Mutational analysis of a minibinder against a Myxococcaceae DnaJ domain-containing protein

The starting design was an 85-residue minibinder that laid its first two helices, and the loop between them, against a largely helical face of a DnaJ domain-containing protein from Myxococcaceae.

Target sequence: MDYFELLSLERTAAPGDIKKAFYRESRVYHPDRFFQLESKALKDQVNELYKRVTEAYYVLRDDTKRKKYLTDIAGPDRAQKLRFTDASESETKAAAKKEQEEQIGTHPKGRQFYAQAQKDLESGNPSAAERNLKMALTYEPSNARYKEALAEAQKQTADKSKGDSSFKIR

Starting design: SKLLKEFLKLSKEFDKLSDKYQKKMEKSDDGDSEEDDIFMDIYIDNRNIVMDTLMKLDEDPDDDEALEDGIIALKNLIRLLKAVQ

Binder helix 1 ran past target Phe35, Pro31, Arg27 and Tyr23, the loop met target Lys19 and Lys20, and helix 2 covered target Phe22, Tyr57, Tyr58, Tyr50 and Phe34. All structures were computational predictions, and all outcomes were calculated from their interfaces rather than measured. Each trial was compared with the working design, the best so far, and mutations were carried forward only where stated.

1. L8Y replaced binder Leu8, which rested on target Phe35 from helix 1. The variant was predicted to bind about as well as the starting design. Tyr8 kept the same partner, suggesting that an aromatic ring added little here.

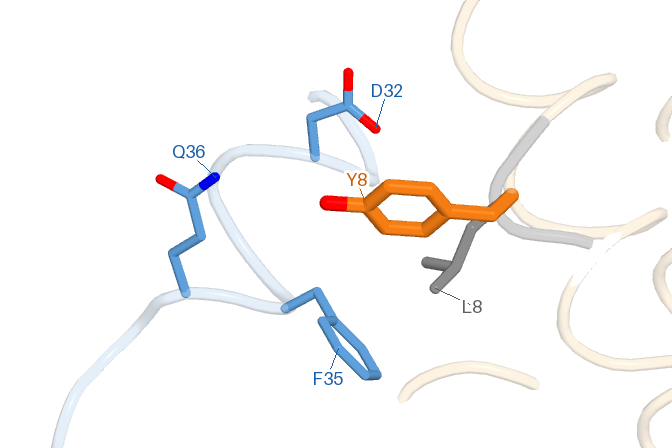
L8Y, with the old side chain in gray, the new one in orange, and target Asp32, Phe35 and Gln36 in blue. The close-ups each come from a single predicted structure, whose polar contacts are dashed; the discussion ignores those that don't recur across predictions.

2. D37E and M55S altered helix 2, where Asp37 formed a salt bridge with target Lys19 and Met55 lay against target Phe34, Asp44 and Asn47. The pair was predicted to give a poorer binder than the working design. Glu37 only grazed target Arg61, and Ser55 hydrogen-bonded to target Asn47. Either the lost charge pairing or the lost packing could have been responsible.

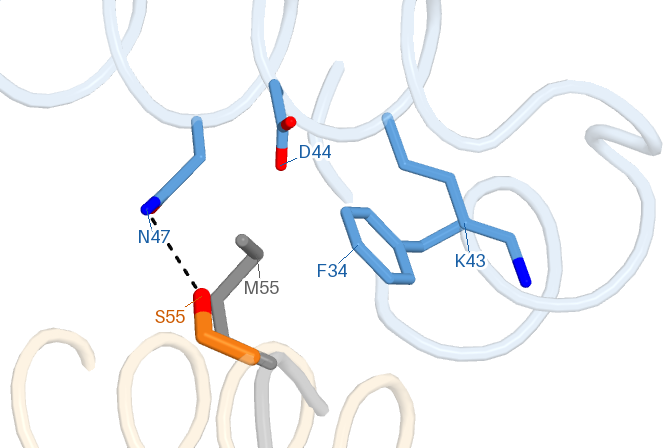
M55S with target Phe34, Lys43, Asp44 and Asn47.

3. G31V added a side chain to loop residue Gly31, whose backbone hydrogen-bonded to target Lys19. In the model, the mutant looked like an improvement, and it became the working design. Val31 nestled against target Gly16 and Lys20, and this added nonpolar contact may have helped in this background.

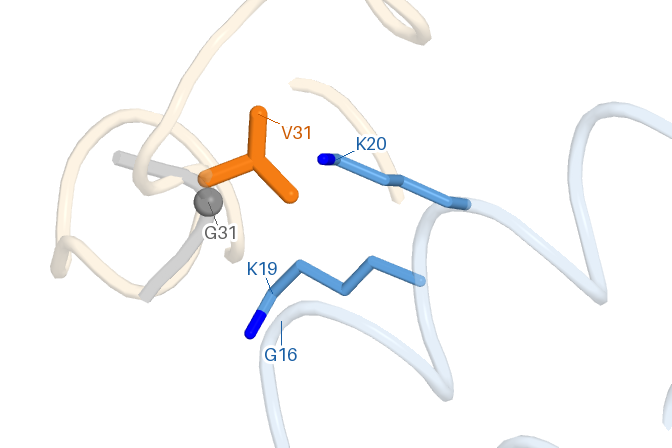
G31V with target Gly16, Lys19 and Lys20.

4. D32W replaced binder Asp32, a loop residue that touched target Pro15 and paired with target Lys19. The resulting binder was expected to bind less avidly than the working design. Trp32 retained only the proline contact, and binder Val31 lost touch with target Gly16. A bulky, neutral ring probably suited this basic patch less than a carboxylate did.

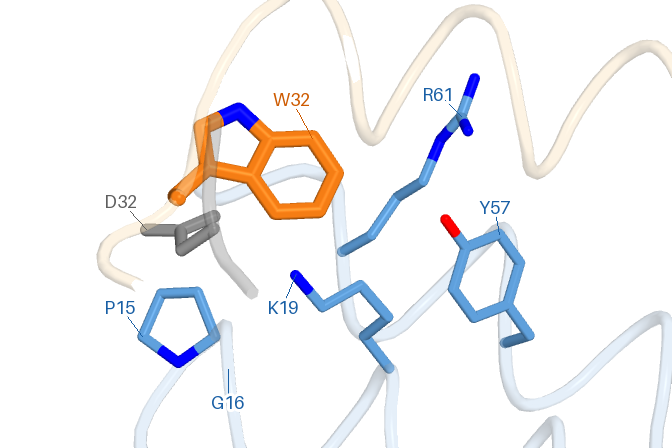
D32W with target Pro15, Gly16, Lys19, Tyr57 and Arg61.

5. L8K and D19E altered helix 1, where Leu8 touched target Phe35 and Asp19 lay against target Arg27 in a salt bridge. The computed effect on binding was favorable, and both mutations were kept. Lys8 and Glu19 touched the same respective partners, but the salt bridge passed to binder Asp15, and binder Phe14 and Asp15 gained contacts with target His30. This rearrangement may have helped, although the trial did not separate the mutations.

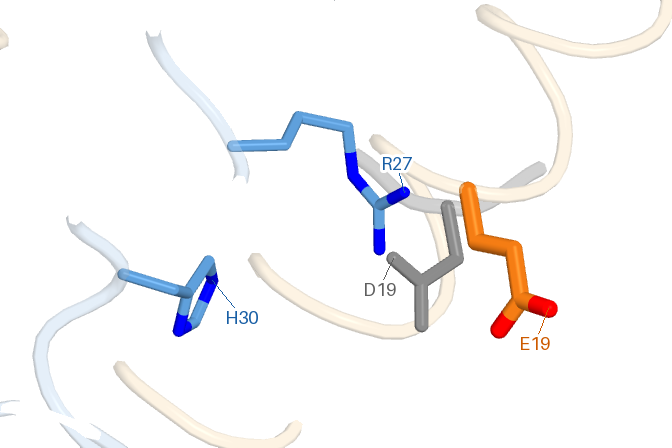
D19E with target Arg27 and His30.

6. Q22L replaced Gln22 of helix 1, which lay across target Tyr23, Arg24 and Arg27 and hydrogen-bonded to the last. In its presence, predicted binding appeared diminished. Leu22 lost that bond and the contact with target Arg24, and binder Asp15 no longer paired with target Arg27. The amide may have held that arginine in position.

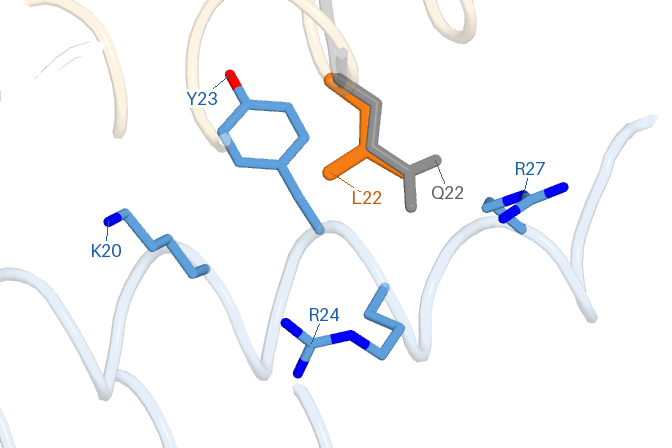
Q22L with target Lys20, Tyr23, Arg24 and Arg27.

7. V31G returned loop residue Val31, then touching target Gly16 and Lys20, to glycine. For this variant, modelled binding was essentially no different, and valine stayed. Gly31 recovered its backbone hydrogen bond to target Lys19. The earlier advantage of valine thus seemed to depend on the surrounding sequence.

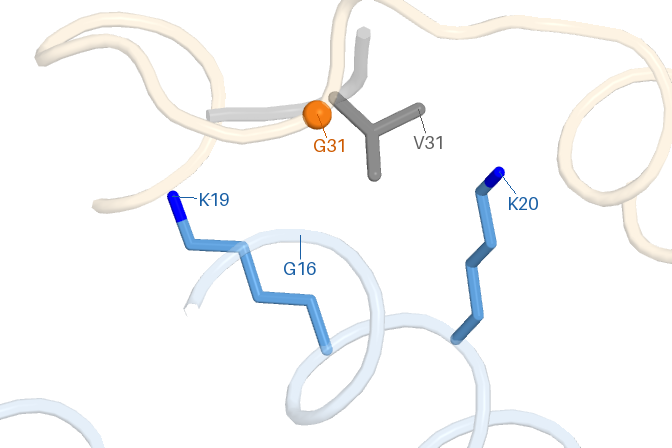
V31G with target Gly16, Lys19 and Lys20.

8. D32L and D41L replaced loop Asp32, which touched target Pro15 and paired with target Lys19, and helix 2 Asp41, which hydrogen-bonded to target Tyr58 and paired with target Arg61. The prediction was a far poorer binder. Leu32 still touched both its partners, but Leu41 merely brushed the tyrosine, and binder Asp37 also lost its salt bridge. Weaker charge complementarity was the likely cause, with each mutation's share unresolved.

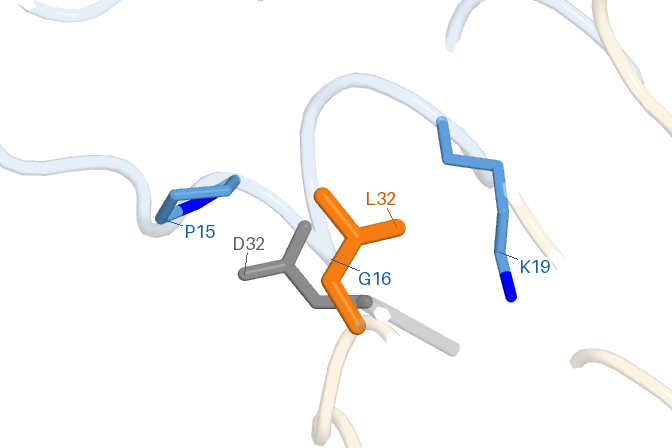
D32L with target Pro15, Gly16 and Lys19.

9. Q22F put a ring in place of binder Gln22, which contacted target Tyr23 and Arg24 and hydrogen-bonded to target Arg27. As modelled, the mutant looked like a step backward. Phe22 lay against target Tyr23, Ser26 and Arg27 without hydrogen bonding, and binder Asp15 again lost its salt bridge. As with leucine, packing apparently could not replace the amide.

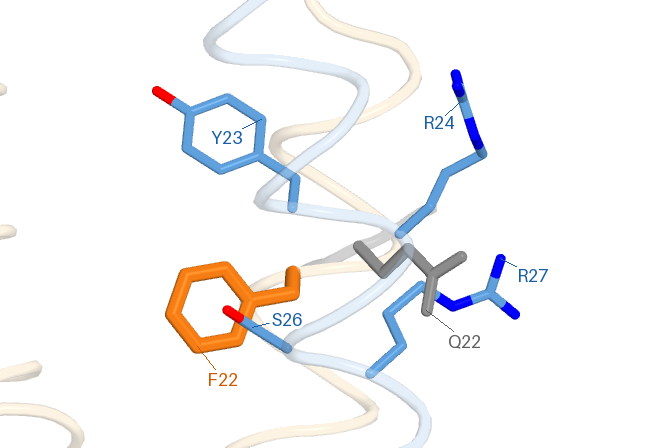
Q22F with target Tyr23, Arg24, Ser26 and Arg27.

10. M25L and S33T changed Met25 of helix 1, which touched target Lys19, Lys20 and Tyr23, and loop Ser33, which had no persistent target partner. This binder was expected to bind about as avidly as the working design. Leu25 still reached target Lys20 and Tyr23, while Thr33 remained unengaged. These conservative mutations seemed to preserve the packing that mattered.

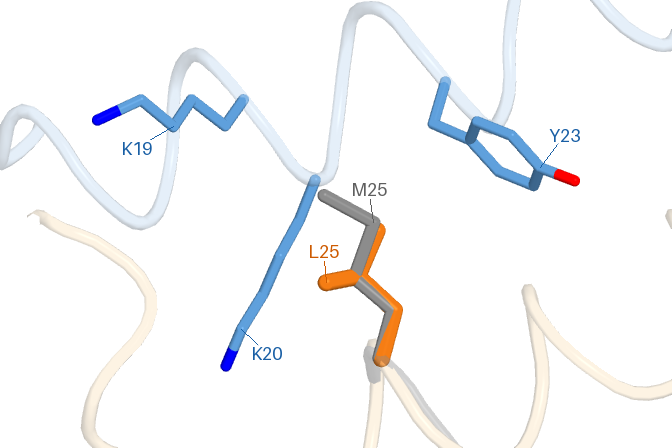
M25L with target Lys19, Lys20 and Tyr23, the old binder superimposed on the new pose.

11. E19Y replaced binder Glu19, which leaned on target Arg27. Its computed effect on binding was unfavorable. Tyr19 touched the same arginine, but hydrogen bonds from binder Ser18 to target Arg27 and from the binder Asp15 backbone to target His30 disappeared. The neutral ring may have disturbed this polar network.

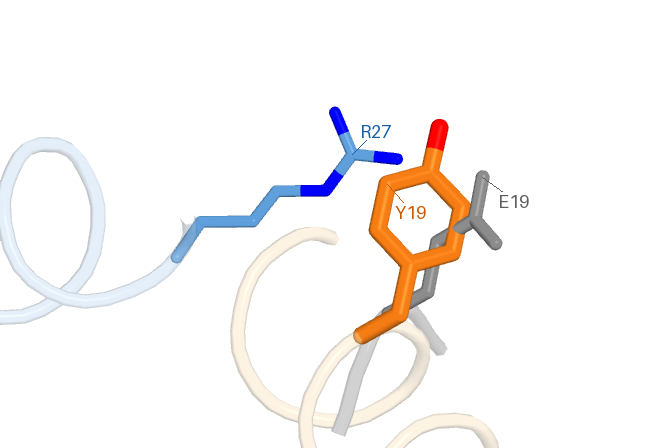
E19Y with target Arg27.

12. M51K introduced a charge at Met51 of helix 2, which sat among target Phe34, Asn47 and Tyr50. With this mutation, modelled binding appeared diminished. Binder Lys51 hydrogen-bonded to target Asn47 but left target Phe34, and binder Asn48 lost its hydrogen bond to target Tyr50. This largely aromatic site probably preferred an uncharged chain.

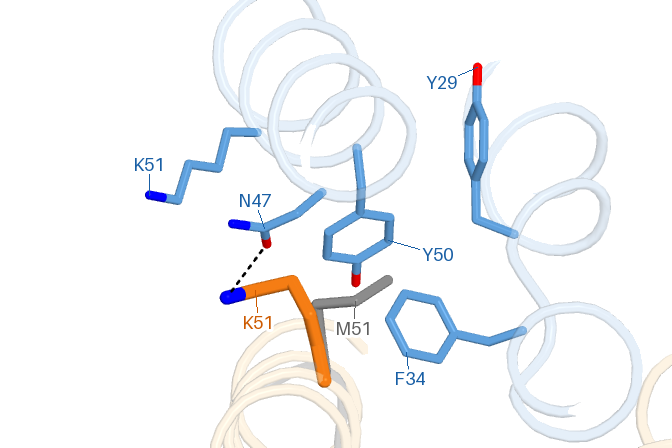
M51K with target Tyr29, Phe34, Asn47, Tyr50 and Lys51.

13. E19D shortened binder Glu19, which lay against target Arg27, back to aspartate. The variant was predicted to bind far worse. Asp19 regained its salt bridge to that arginine, but binder Asp15 lost its own, and the contacts with target His30 acquired in trial 5 vanished. Because binder Lys8 remained, this isolated a benefit of glutamate, whose extra length may have let Asp15 engage the arginine.

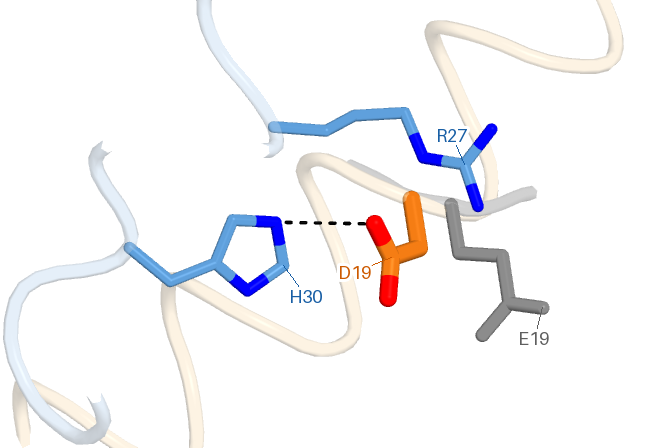
E19D with target Arg27 and His30.

14. R47M replaced Arg47 of helix 2, which hydrogen-bonded to the backbone of target Ser26 and Tyr29 and touched target Tyr50. It was predicted to give a better binder than the working design and was kept. Met47 settled against target Tyr29 and Tyr50. A flexible nonpolar chain likely suited these rings while avoiding the cost of burying a charge.

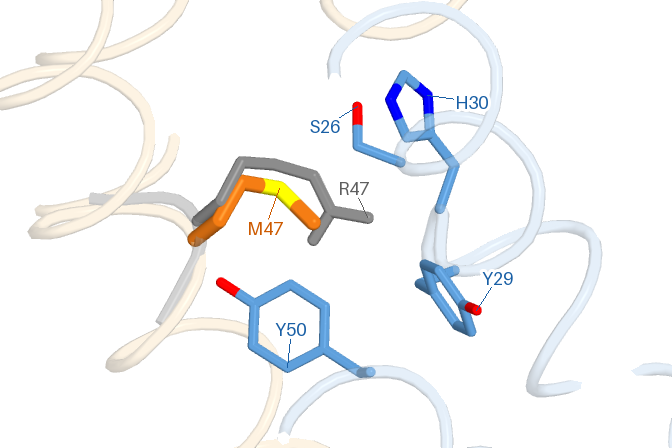
R47M with target Ser26, Tyr29, His30 and Tyr50.

15. D41P replaced binder Asp41, which hydrogen-bonded to target Tyr58 and formed a salt bridge with target Arg61. In the prediction, the mutant looked like a large step backward. Pro41 made neither interaction and scarcely reached the tyrosine. Lacking a backbone amide hydrogen, proline may also have distorted helix 2.

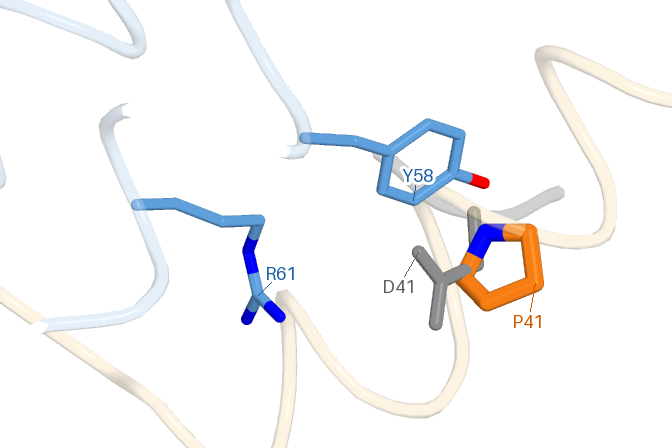
D41P with target Tyr58 and Arg61.

16. F39H replaced Phe39 of helix 2, which rested against target Tyr23. This binder was expected to bind far less avidly than the working design. His39 made no lasting target contact, binder Glu26 lost its salt bridge to target Arg24, and binder Val31 lost its packing. The spread of these losses suggested that phenylalanine also supported the binder's shape around the loop.

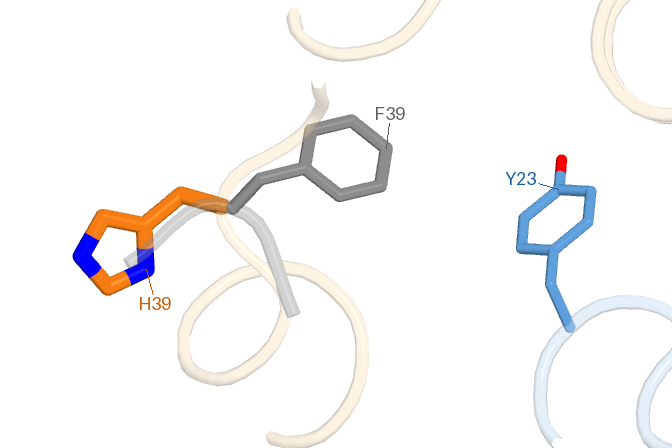
F39H with target Tyr23.

The best design came from trial 14 and carried L8K, D19E, G31V and R47M. It was predicted to bind far better than the starting design, with a confidently modelled interface.

Final design: SKLLKEFKKLSKEFDKLSEKYQKKMEKSDDVDSEEDDIFMDIYIDNMNIVMDTLMKLDEDPDDDEALEDGIIALKNLIRLLKAVQ

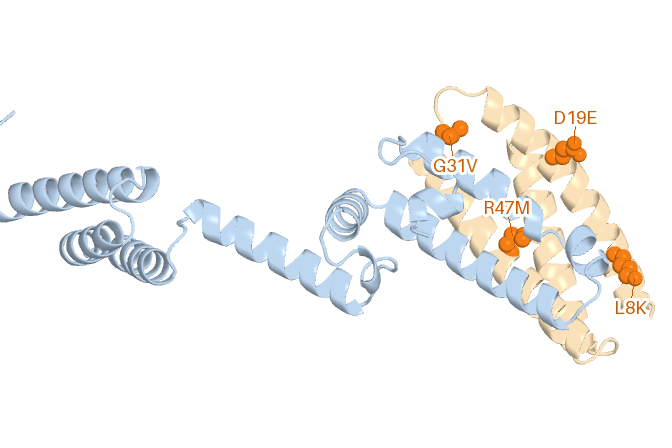
The final complex, with the target in pale blue, the binder in pale orange, and side chains that differ from the start as orange spheres.

Overall, the predictions favored acidic and polar binder residues opposite the target's basic side chains. Binder Asp15, Glu19 and Gln22 surrounded target Arg27, while binder Asp32, Asp37 and Asp41 faced the region around target Lys19 and Arg61. Against the target's aromatic residues, the predictions favored nonpolar side chains: binder Phe39 on target Tyr23, and binder Met47 and Met51 around target Tyr50. Binder Met40, Tyr43, Ile44 and Met55 extended that packing but were not tested individually, and binder positions 8, 25 and 33 tolerated some variation, as did 31 in a later background. The binder changes to avoid were aspartate or tyrosine at 19, leucine or phenylalanine at 22, tryptophan at 32, histidine at 39, proline at 41, lysine at 51, and the paired mutations D37E with M55S and D32L with D41L.